Shaping an antibody against a DNA alkylation repair protein

A lone tryptophan stands out in this largely helical site on a DNA alkylation repair protein from the Chryseobacterium group. The binder is an antibody Fv. All structures and binding outcomes here are predicted by computation, and none is an experimental finding.

Target sequence: MLAKAFDHHCSITGYEQSLPKIKTWLNDSNANVKRAVIEGFRICMGRPYFKEHPKVAIHLISAHRSEDSEYLRKSVGNALRDIGKKHPAEVSEELAT

Starting design: VH: EVQLVESGGGLVKPGGSLKLSCTASGFTYTNDPMSWVRQTPEKRLEWVAFIFEVFDIIYYPDTVKGRFTISRDNAENTLYLQMSSLKSEDTAIYYCARQDEHEKEYWGLGTTLTVSS VL: DIQMTQSPSSLSASLGGRVTITCKASQDIYDNLAWYQHKPGKGPRLLIHYADILQPGIPSRFSGSGSGRDYSFSISNLEPEDVATYYCLQDSSGPSFGAGTKLELK

Predicted complex (target, then binder):
Amino acid sequence: MLAKAFDHHCSITGYEQSLPKIKTWLNDSNANVKRAVIEGFRICMGRPYFKEHPKVAIHLISAHRSEDSEYLRKSVGNALRDIGKKHPAEVSEELAT
Amino acid sequence: EVQLVESGGGLVKPGGSLKLSCTASGFTYTNDPMSWVRQTPEKRLEWVAFIFEVFDIIYYPDTVKGRFTISRDNAENTLYLQMSSLKSEDTAIYYCARQDEHEKEYWGLGTTLTVSS
Amino acid sequence: DIQMTQSPSSLSASLGGRVTITCKASQDIYDNLAWYQHKPGKGPRLLIHYADILQPGIPSRFSGSGSGRDYSFSISNLEPEDVATYYCLQDSSGPSFGAGTKLELK
């Protein structure tokens, strides 16, 4: 539910134009907000902007790989795994840092 | 200390309207996702409304879309479900649900709507 | 719309035993599956979310597994308080519940 609604919001506004809000949401103290964005990227990676700029999404997602919430950490892992199917080099490079 | 209390249920004739309320207390944030879920007499559970204002998200299944409206009054810590054009199929116990900022989920005890001639 | 096919519709089992309930989604739900317990006169209770993550305070005799479209929920060492109806829920796209499984003790 949240992932598709997030993707729809970004498709209307523009994915690049949504980046400032995405960064704000990923810094929200409410884990539901952060998780919604990360699950949303599992859909958004199929969109033209993120196909052309996969490192943008990879960096934003991986910054949350050590969150206190087990649910959120699993969402991060799943999202990076999904992205790694299409962008293995970029994900491997990010995880090496 | 965390509490969700639904109210406003009752007996309504088909075609009527009713507004349910859910008052929340003990929550730290006002931006948590909230929902209405109902249990039918056949013991089926149905998610009938969802709101997460951070993302401007409101969801309704097709069975209630156009007839039900979810809204929040954050100043009063109250969630509403405005129901119109009620049908006998809307007879159910209606629950309010909320996730807190740590992703723990809370439910009220429900309020009963009966739609009958 | 994602349909959830929950099996079985009812179960009867002995104290101390083990039961398993399954849910199959009509399409991939990407681990966005939860298991609920519901008893008359109370609100539903979330037991497991994201396929296999227990909610705080839920005993470890409850477990979940699965991926893709196929998910399972198990209760081991059954206790009298486990008498309830159990539901799966997908929350990948427009939340939908399984039809429920009524658990009774022999």
């Amino acid at each position: 539910m949240l992932a598709k609604a997030f993707d729809h919001h970004c498709s209307i506004t523009g994915y690049e134009q949504s980046l400032p809000k995405i960064k704000t949401w990923l810094n929200d103290s409410n884990a539901n907000v952060k998780r919604a964005v990360i699950e949303g990227f599992r859909i958004c990676m199929g969109r033209p902007y993120f196909k052309e700029h996969p490192k943008v999404a990879i960096h934003l997602i991986s910054a949350h790989r050590s969150e206190d919430s087990e649910y959120l950490r699993k969402s991060v892992g799943n999202a990076l795994r999904d992205i790694g199917k299409k962008h293995p080099a970029e994900v491997s490079e990010e995880l090496a840092t | 200390e965390v509490q969700l209390v639904e109210s406003g249920g009752g007996l309504v004739k088909p075609g009527g309207s009713l507004k349910l309320s859910c008052t929340a207390s003990g929550f730290t944030y006002t931006n948590d996702p909230m929902s209405w879920v109902r249990q039918t007499p056949e013991k089926r559970l149905e998610w009938v409304a969802f709101i997460f204002e951070v993302f401007d998200i409101i969801y309704y299944p097709d069975t209630v879309k156009g007839r039900f409206t979810i809204s929040r009054d954050n100043a009063e810590n109250t969630l509403y479900l405005q129901m119109s054009s009620l049908k006998s199929e809307d007879t159910a116990i209606y629950y309010c649900a909320r996730q807190d900022e740590h992703e723990k989920e809370y439910w009220g005890l429900g309020t009963t709507l009966t739609v009958s001639s | 719309d994602i349909q959830m096919t929950q099996s079985p519709s009812s179960l009867s089992a002995s104290l101390g035993g083990r039961v398993t309930i399954t849910c199959k989604a009509s399409q991939d739900i990407y681990d966005n599956l939860a298991w609920y317990q519901h008893k008359p006169g109370k609100g539903p209770r979330l037991l497991i979310h994201y396929a296999d993550i227990l909610q705080p305070g839920i005993p470890s005799r409850f477990s979940g597994s699965g991926s893709g479209r196929d998910y399972s929920f198990s209760i081991s060492n059954l206790e009298p308080e486990d008498v309830a109806t159990y539901y799966c829920l997908q929350d990948s796209s427009g939340p939908s519940f399984g039809a429920g499984t009524k658990l009774e003790l022999k």

Numbering is sequential along each chain. Binder residues carry VH or VL, and unprefixed residues belong to the target. Each trial makes replacements in the incumbent, the best design so far, and only a variant that ranks better is carried forward.

Problem 1. How does VH F52N, in CDR-H2, compare with the starting design?

Solution. It ranks far worse. The phenylalanine rests against L2, N32 and V33, a mostly nonpolar patch that a small amide probably covers poorly. The variant cannot be placed reliably, so its contacts are unknown.

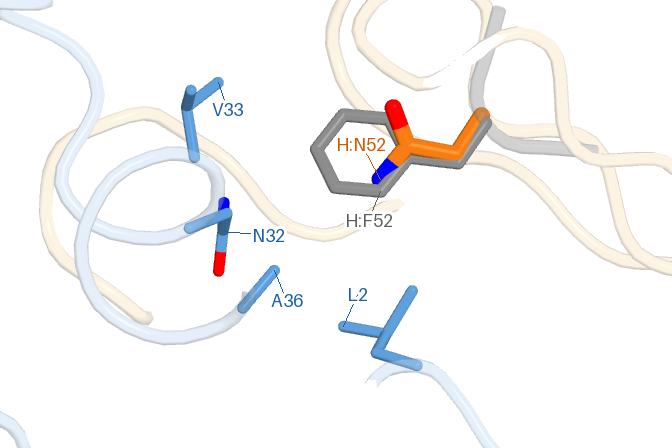
VH F52N overlaid on the earlier pose near L2, N32 and V33, with the old side chain gray, the new one orange and target residues blue. Here and below, any dashes link polar atoms that lie close in one sampled model; only those that persist from model to model count as bonds in the text.

Problem 2. What follows from VH Q99S + E101K, in CDR-H3?

Solution. The pair ranks better and becomes the incumbent. VH Q99 only grazes N32, whereas serine forms hydrogen bonds to it, one through the backbone. VH K101 keeps the glutamate's contact with N30 and backbone bond to A31. Neither replacement can be credited alone.

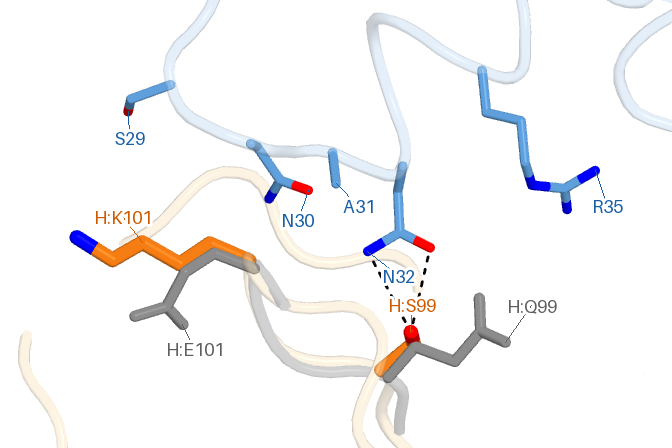
VH Q99S + E101K beside N30, A31 and N32.

Problem 3. How does VH P33Q + F55V, in CDR-H1 and CDR-H2, fare?

Solution. This variant ranks far worse. VH F55 spans F6, W25, V33, A36 and V37, while valine reaches only W25. VH Q33 also loses the proline's contact with N32. Uncovering the hydrophobic patch is a likely cause, though both replacements may contribute.

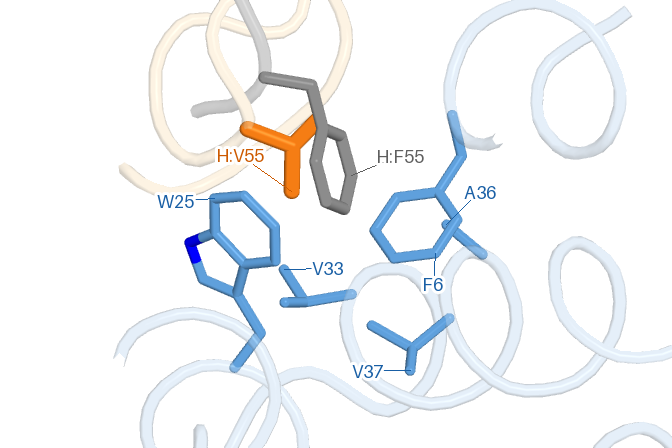
VH F55V with F6, W25, V33, A36 and V37.

Problem 4. What does VL P95E do in CDR-L3?

Solution. The ranking is about level, so the incumbent stays. Glutamate lies against M1 as proline does, and an added contact between VH W47 and M1 brings no evident benefit.

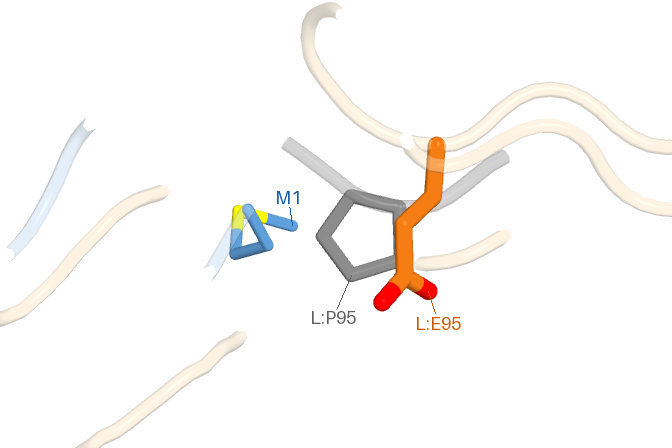
VL P95E next to M1.

Problem 5. Where does VH S99F, in CDR-H3, place the design?

Solution. It ranks about the same. Phenylalanine keeps the backbone hydrogen bond to N32 and loses the side-chain one, suggesting that the serine hydroxyl is dispensable.

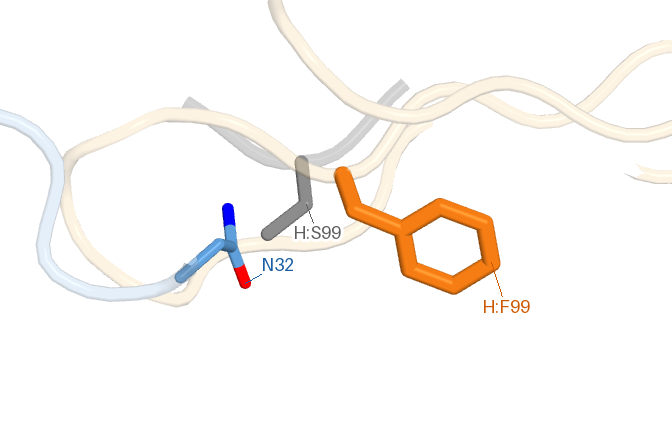
VH S99F beside N32.

Problem 6. What is the effect of VL S92T, in CDR-L3?

Solution. The ranking hardly moves. Both small hydroxyl residues merely brush M1 and K4. Elsewhere, VL D91 gains contact with M1 while VL Y30 stops packing against R42.

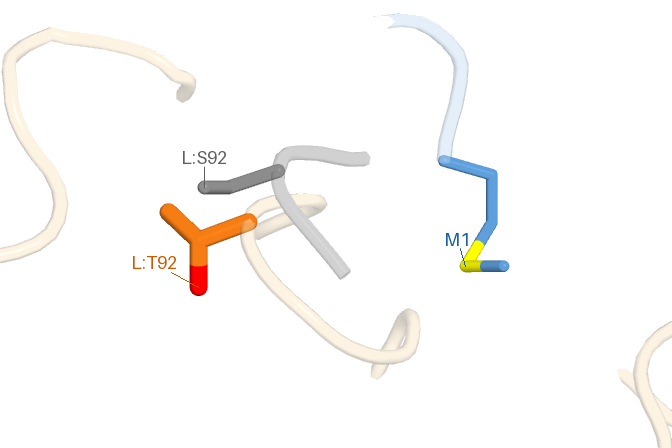
VL S92T near M1.

Problem 7. How does VL D31N, in CDR-L1, compare?

Solution. It roughly ties with the incumbent. Aspartate makes a salt bridge with R42 and a hydrogen bond to N78, while neutral asparagine scarcely reaches either. These bonds apparently add little, perhaps because water competes for them.

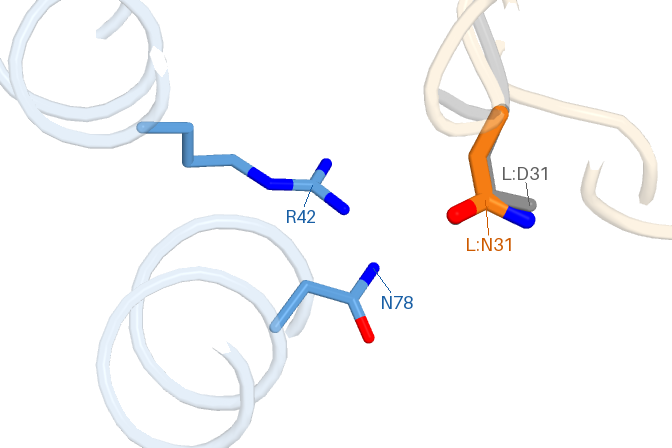
VL D31N with R42 and N78.

Problem 8. What comes of VH K101W + VL Y50D, in CDR-H3 and CDR-L2?

Solution. The pair ranks far worse and yields no dependable pose. In the incumbent, VL Y50 hydrogen-bonds to E39, R42 and N78 and lies against Y71, K74 and S75. Aspartate probably cannot fill that space and may repel E39. A bulky VH W101 beside N30 and A31 could also be responsible.

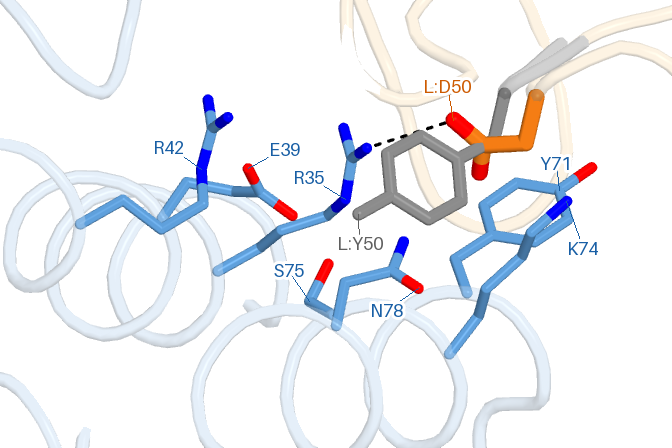
VL Y50D among E39, R42, Y71, K74, S75 and N78.

Problem 9. What does VL Y30D do in CDR-L1?

Solution. It ranks better and is carried forward. Tyrosine's packing and backbone bond with R42 give way to a salt bridge, and VL D31 gains another with K74. These attractions plausibly outweigh the like charge of nearby D82.

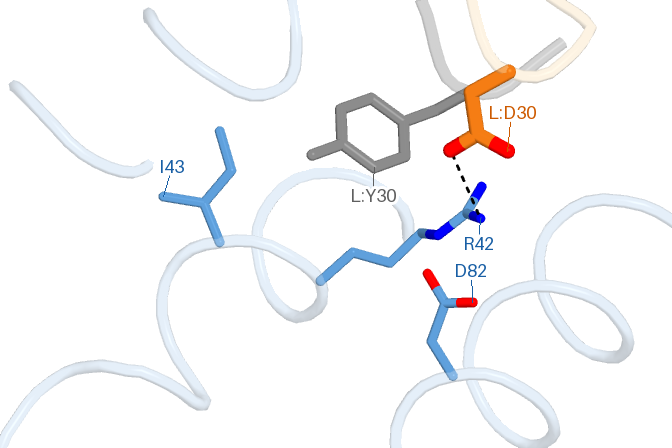
VL Y30D near R42, I43 and D82.

Problem 10. How does VH F55Y + VL D30Y + VL H49S + VL G94D fare?

Solution. Together they rank better and form the new incumbent. VH Y55 keeps most of the hydrophobic patch, trades V37 for A5 and H9, and hydrogen-bonds to the V33 backbone. Its neighbour VH D56 gains a hydrogen bond to H9. In the framework, VL S49 keeps histidine's contact with Y71 and adds a hydrogen bond. In CDR-L3, VL D94 forms a salt bridge with K4 where glycine has no steady partner. Restoring VL Y30 exchanges the R42 salt bridge for packing. The individual contributions cannot be separated.

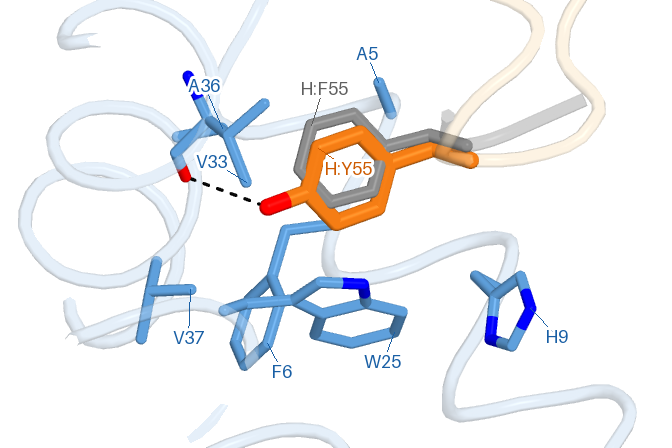
VH F55Y among A5, F6, H9, W25, V33 and A36.

Problem 11. What follows from VH D56F, in CDR-H2?

Solution. The design ranks worse. Phenylalanine still touches H9 but loses the hydrogen bond. This spot may suit an acidic, readily hydrated side chain more than a large nonpolar ring.

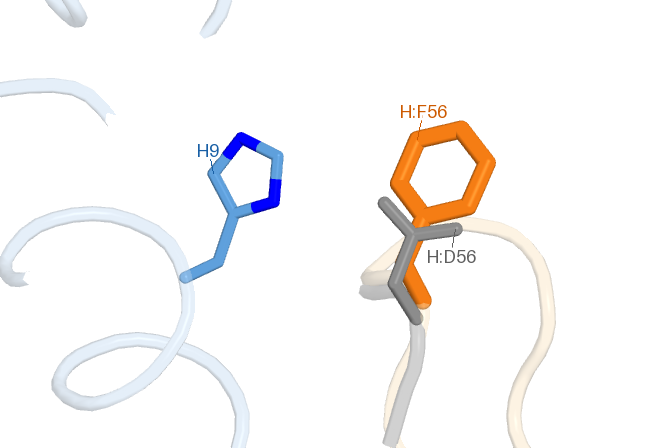
VH D56F beside H9.

Problem 12. How does VL P95E fare in the present incumbent?

Solution. This time it ranks better and is kept. The position still contacts M1, while VH W47 gains M1, VH Y59 gains K4, and the salt bridges from VL D94 to K4 and VL D31 to K74 disappear. These shifts do not clearly explain the gain, but the contrast with trial 4 suggests that context matters.

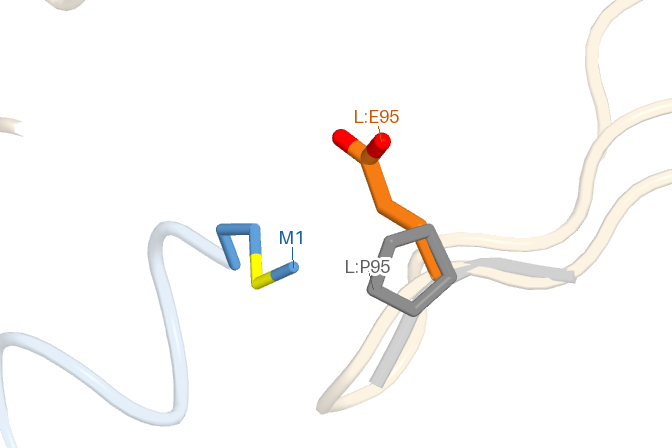
VL P95E alongside M1.

Problem 13. What is the effect of VL S92Q, in CDR-L3?

Solution. It ranks worse. Serine's backbone hydrogen bond to R42 is lost, and glutamine only skims M1. Since threonine is tolerated in trial 6, the longer side chain may be unsettling the loop.

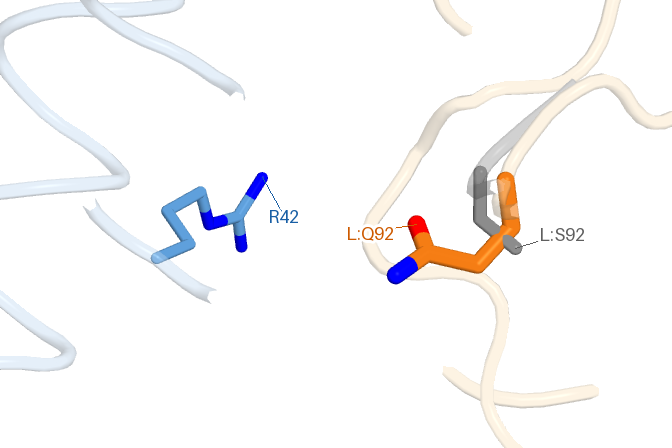
VL S92Q near R42.

Problem 14. Where does VH F50L + VH V54I + VH Y55L + VL E95P, in CDR-H2 and CDR-L3, place the design?

Solution. The combination ranks worse. VH L50 and VL P95 retain M1, and VH I54 retains V33 while adding a backbone bond to W25. VH L55, however, holds only W25 and V33 and lacks tyrosine's hydrogen bond. That shrinkage is a plausible cost, as is undoing trial 12.

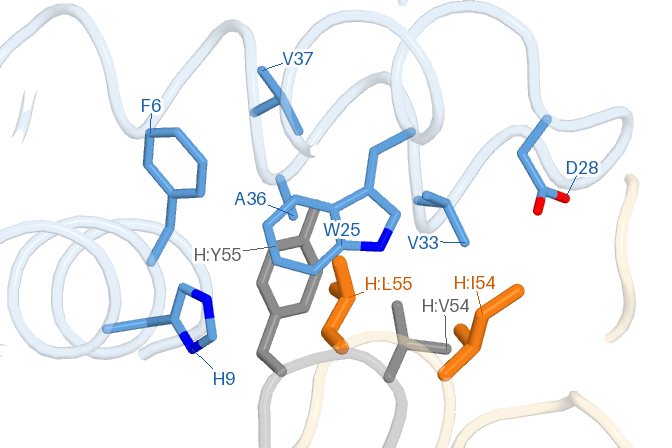
VH V54I + Y55L with F6, H9, W25, V33 and A36.

Problem 15. What comes of VH Y55H + D56N, in CDR-H2?

Solution. This pair ranks far worse. Of tyrosine's partners, histidine keeps only W25, while VH position 56 has little contact with H9 on either side of this comparison. The smaller, more polar ring probably suits the hydrophobic patch poorly, although the lost charge may also matter.

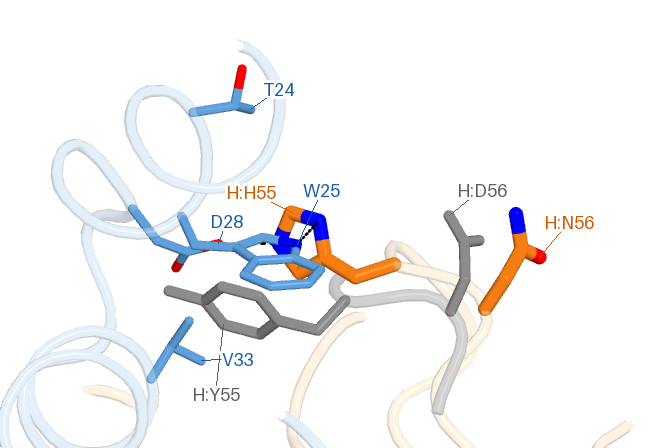
VH Y55H + D56N near W25, D28 and V33, with the old binder overlaid on the new pose.

Problem 16. What does VH I57A do in CDR-H2?

Solution. Alanine ranks better and joins the incumbent. It keeps isoleucine's contact with A5 and gives up H8, while the salt bridge from VL D94 to K4 returns. Less bulk may let this target helix settle more comfortably.

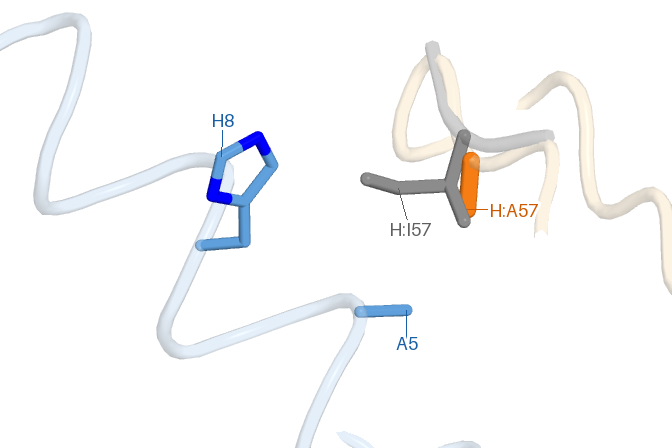
VH I57A beside A5 and H8.

Problem 17. How does VH D56E + VL S93N, in CDR-H2 and CDR-L3, compare?

Solution. It ranks about the same, leaving the incumbent in place. VH E56 touches H9 without aspartate's hydrogen bond. VL N93 keeps the backbone bond with M1 and adds contact with K4. The effects may be small or may cancel.

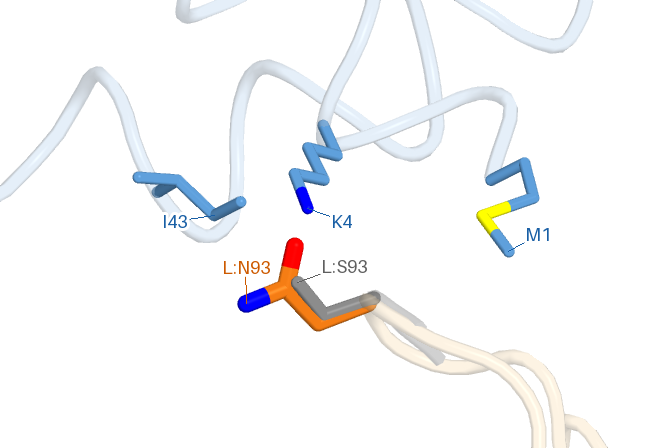
VL S93N with M1, K4 and I43.

The best design overall comes from trial 16 and ranks far better than the start, with a confidently predicted interface. It carries VH F55Y + I57A + Q99S + E101K and VL H49S + G94D + P95E.

Final design: VH: EVQLVESGGGLVKPGGSLKLSCTASGFTYTNDPMSWVRQTPEKRLEWVAFIFEVYDAIYYPDTVKGRFTISRDNAENTLYLQMSSLKSEDTAIYYCARSDKHEKEYWGLGTTLTVSS VL: DIQMTQSPSSLSASLGGRVTITCKASQDIYDNLAWYQHKPGKGPRLLISYADILQPGIPSRFSGSGSGRDYSFSISNLEPEDVATYYCLQDSSDESFGAGTKLELK

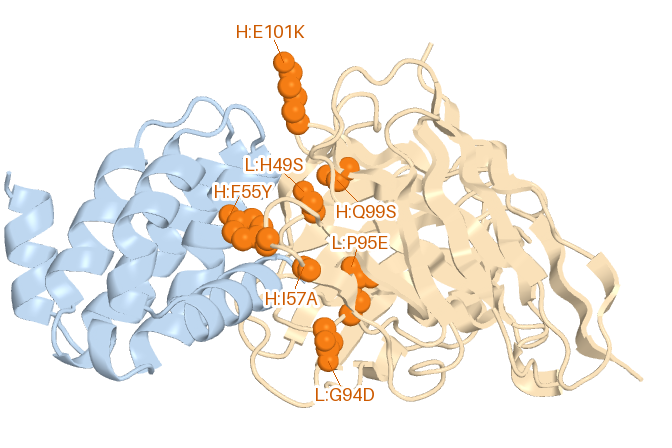
The final complex, with the target pale blue, the binder pale orange and side chains that differ from the start as orange spheres.

For this target, the predictions favor aromatic anchors: VH F52 against L2, N32 and V33, tyrosine or phenylalanine at VH 55 over the W25 patch, and VL Y50 between E39, Y71 and N78. Only VH F52 is tested alone, so the other two are inferred from combined replacements.

Around these anchors, the favored design has alanine at VH 57, an acidic residue at VH 56 facing H9, and a small side chain at VL 92. Acidic VL D94 pairs with K4, and VL E95 lies against M1, with a benefit that depends on context. CDR-H3 holds A31 and N32 largely through backbone bonds and appears to allow some variety in side chains. The predictions argue against shrinking the aromatic anchors or exchanging them for small polar residues, and against phenylalanine at VH 56 or glutamine at VL 92.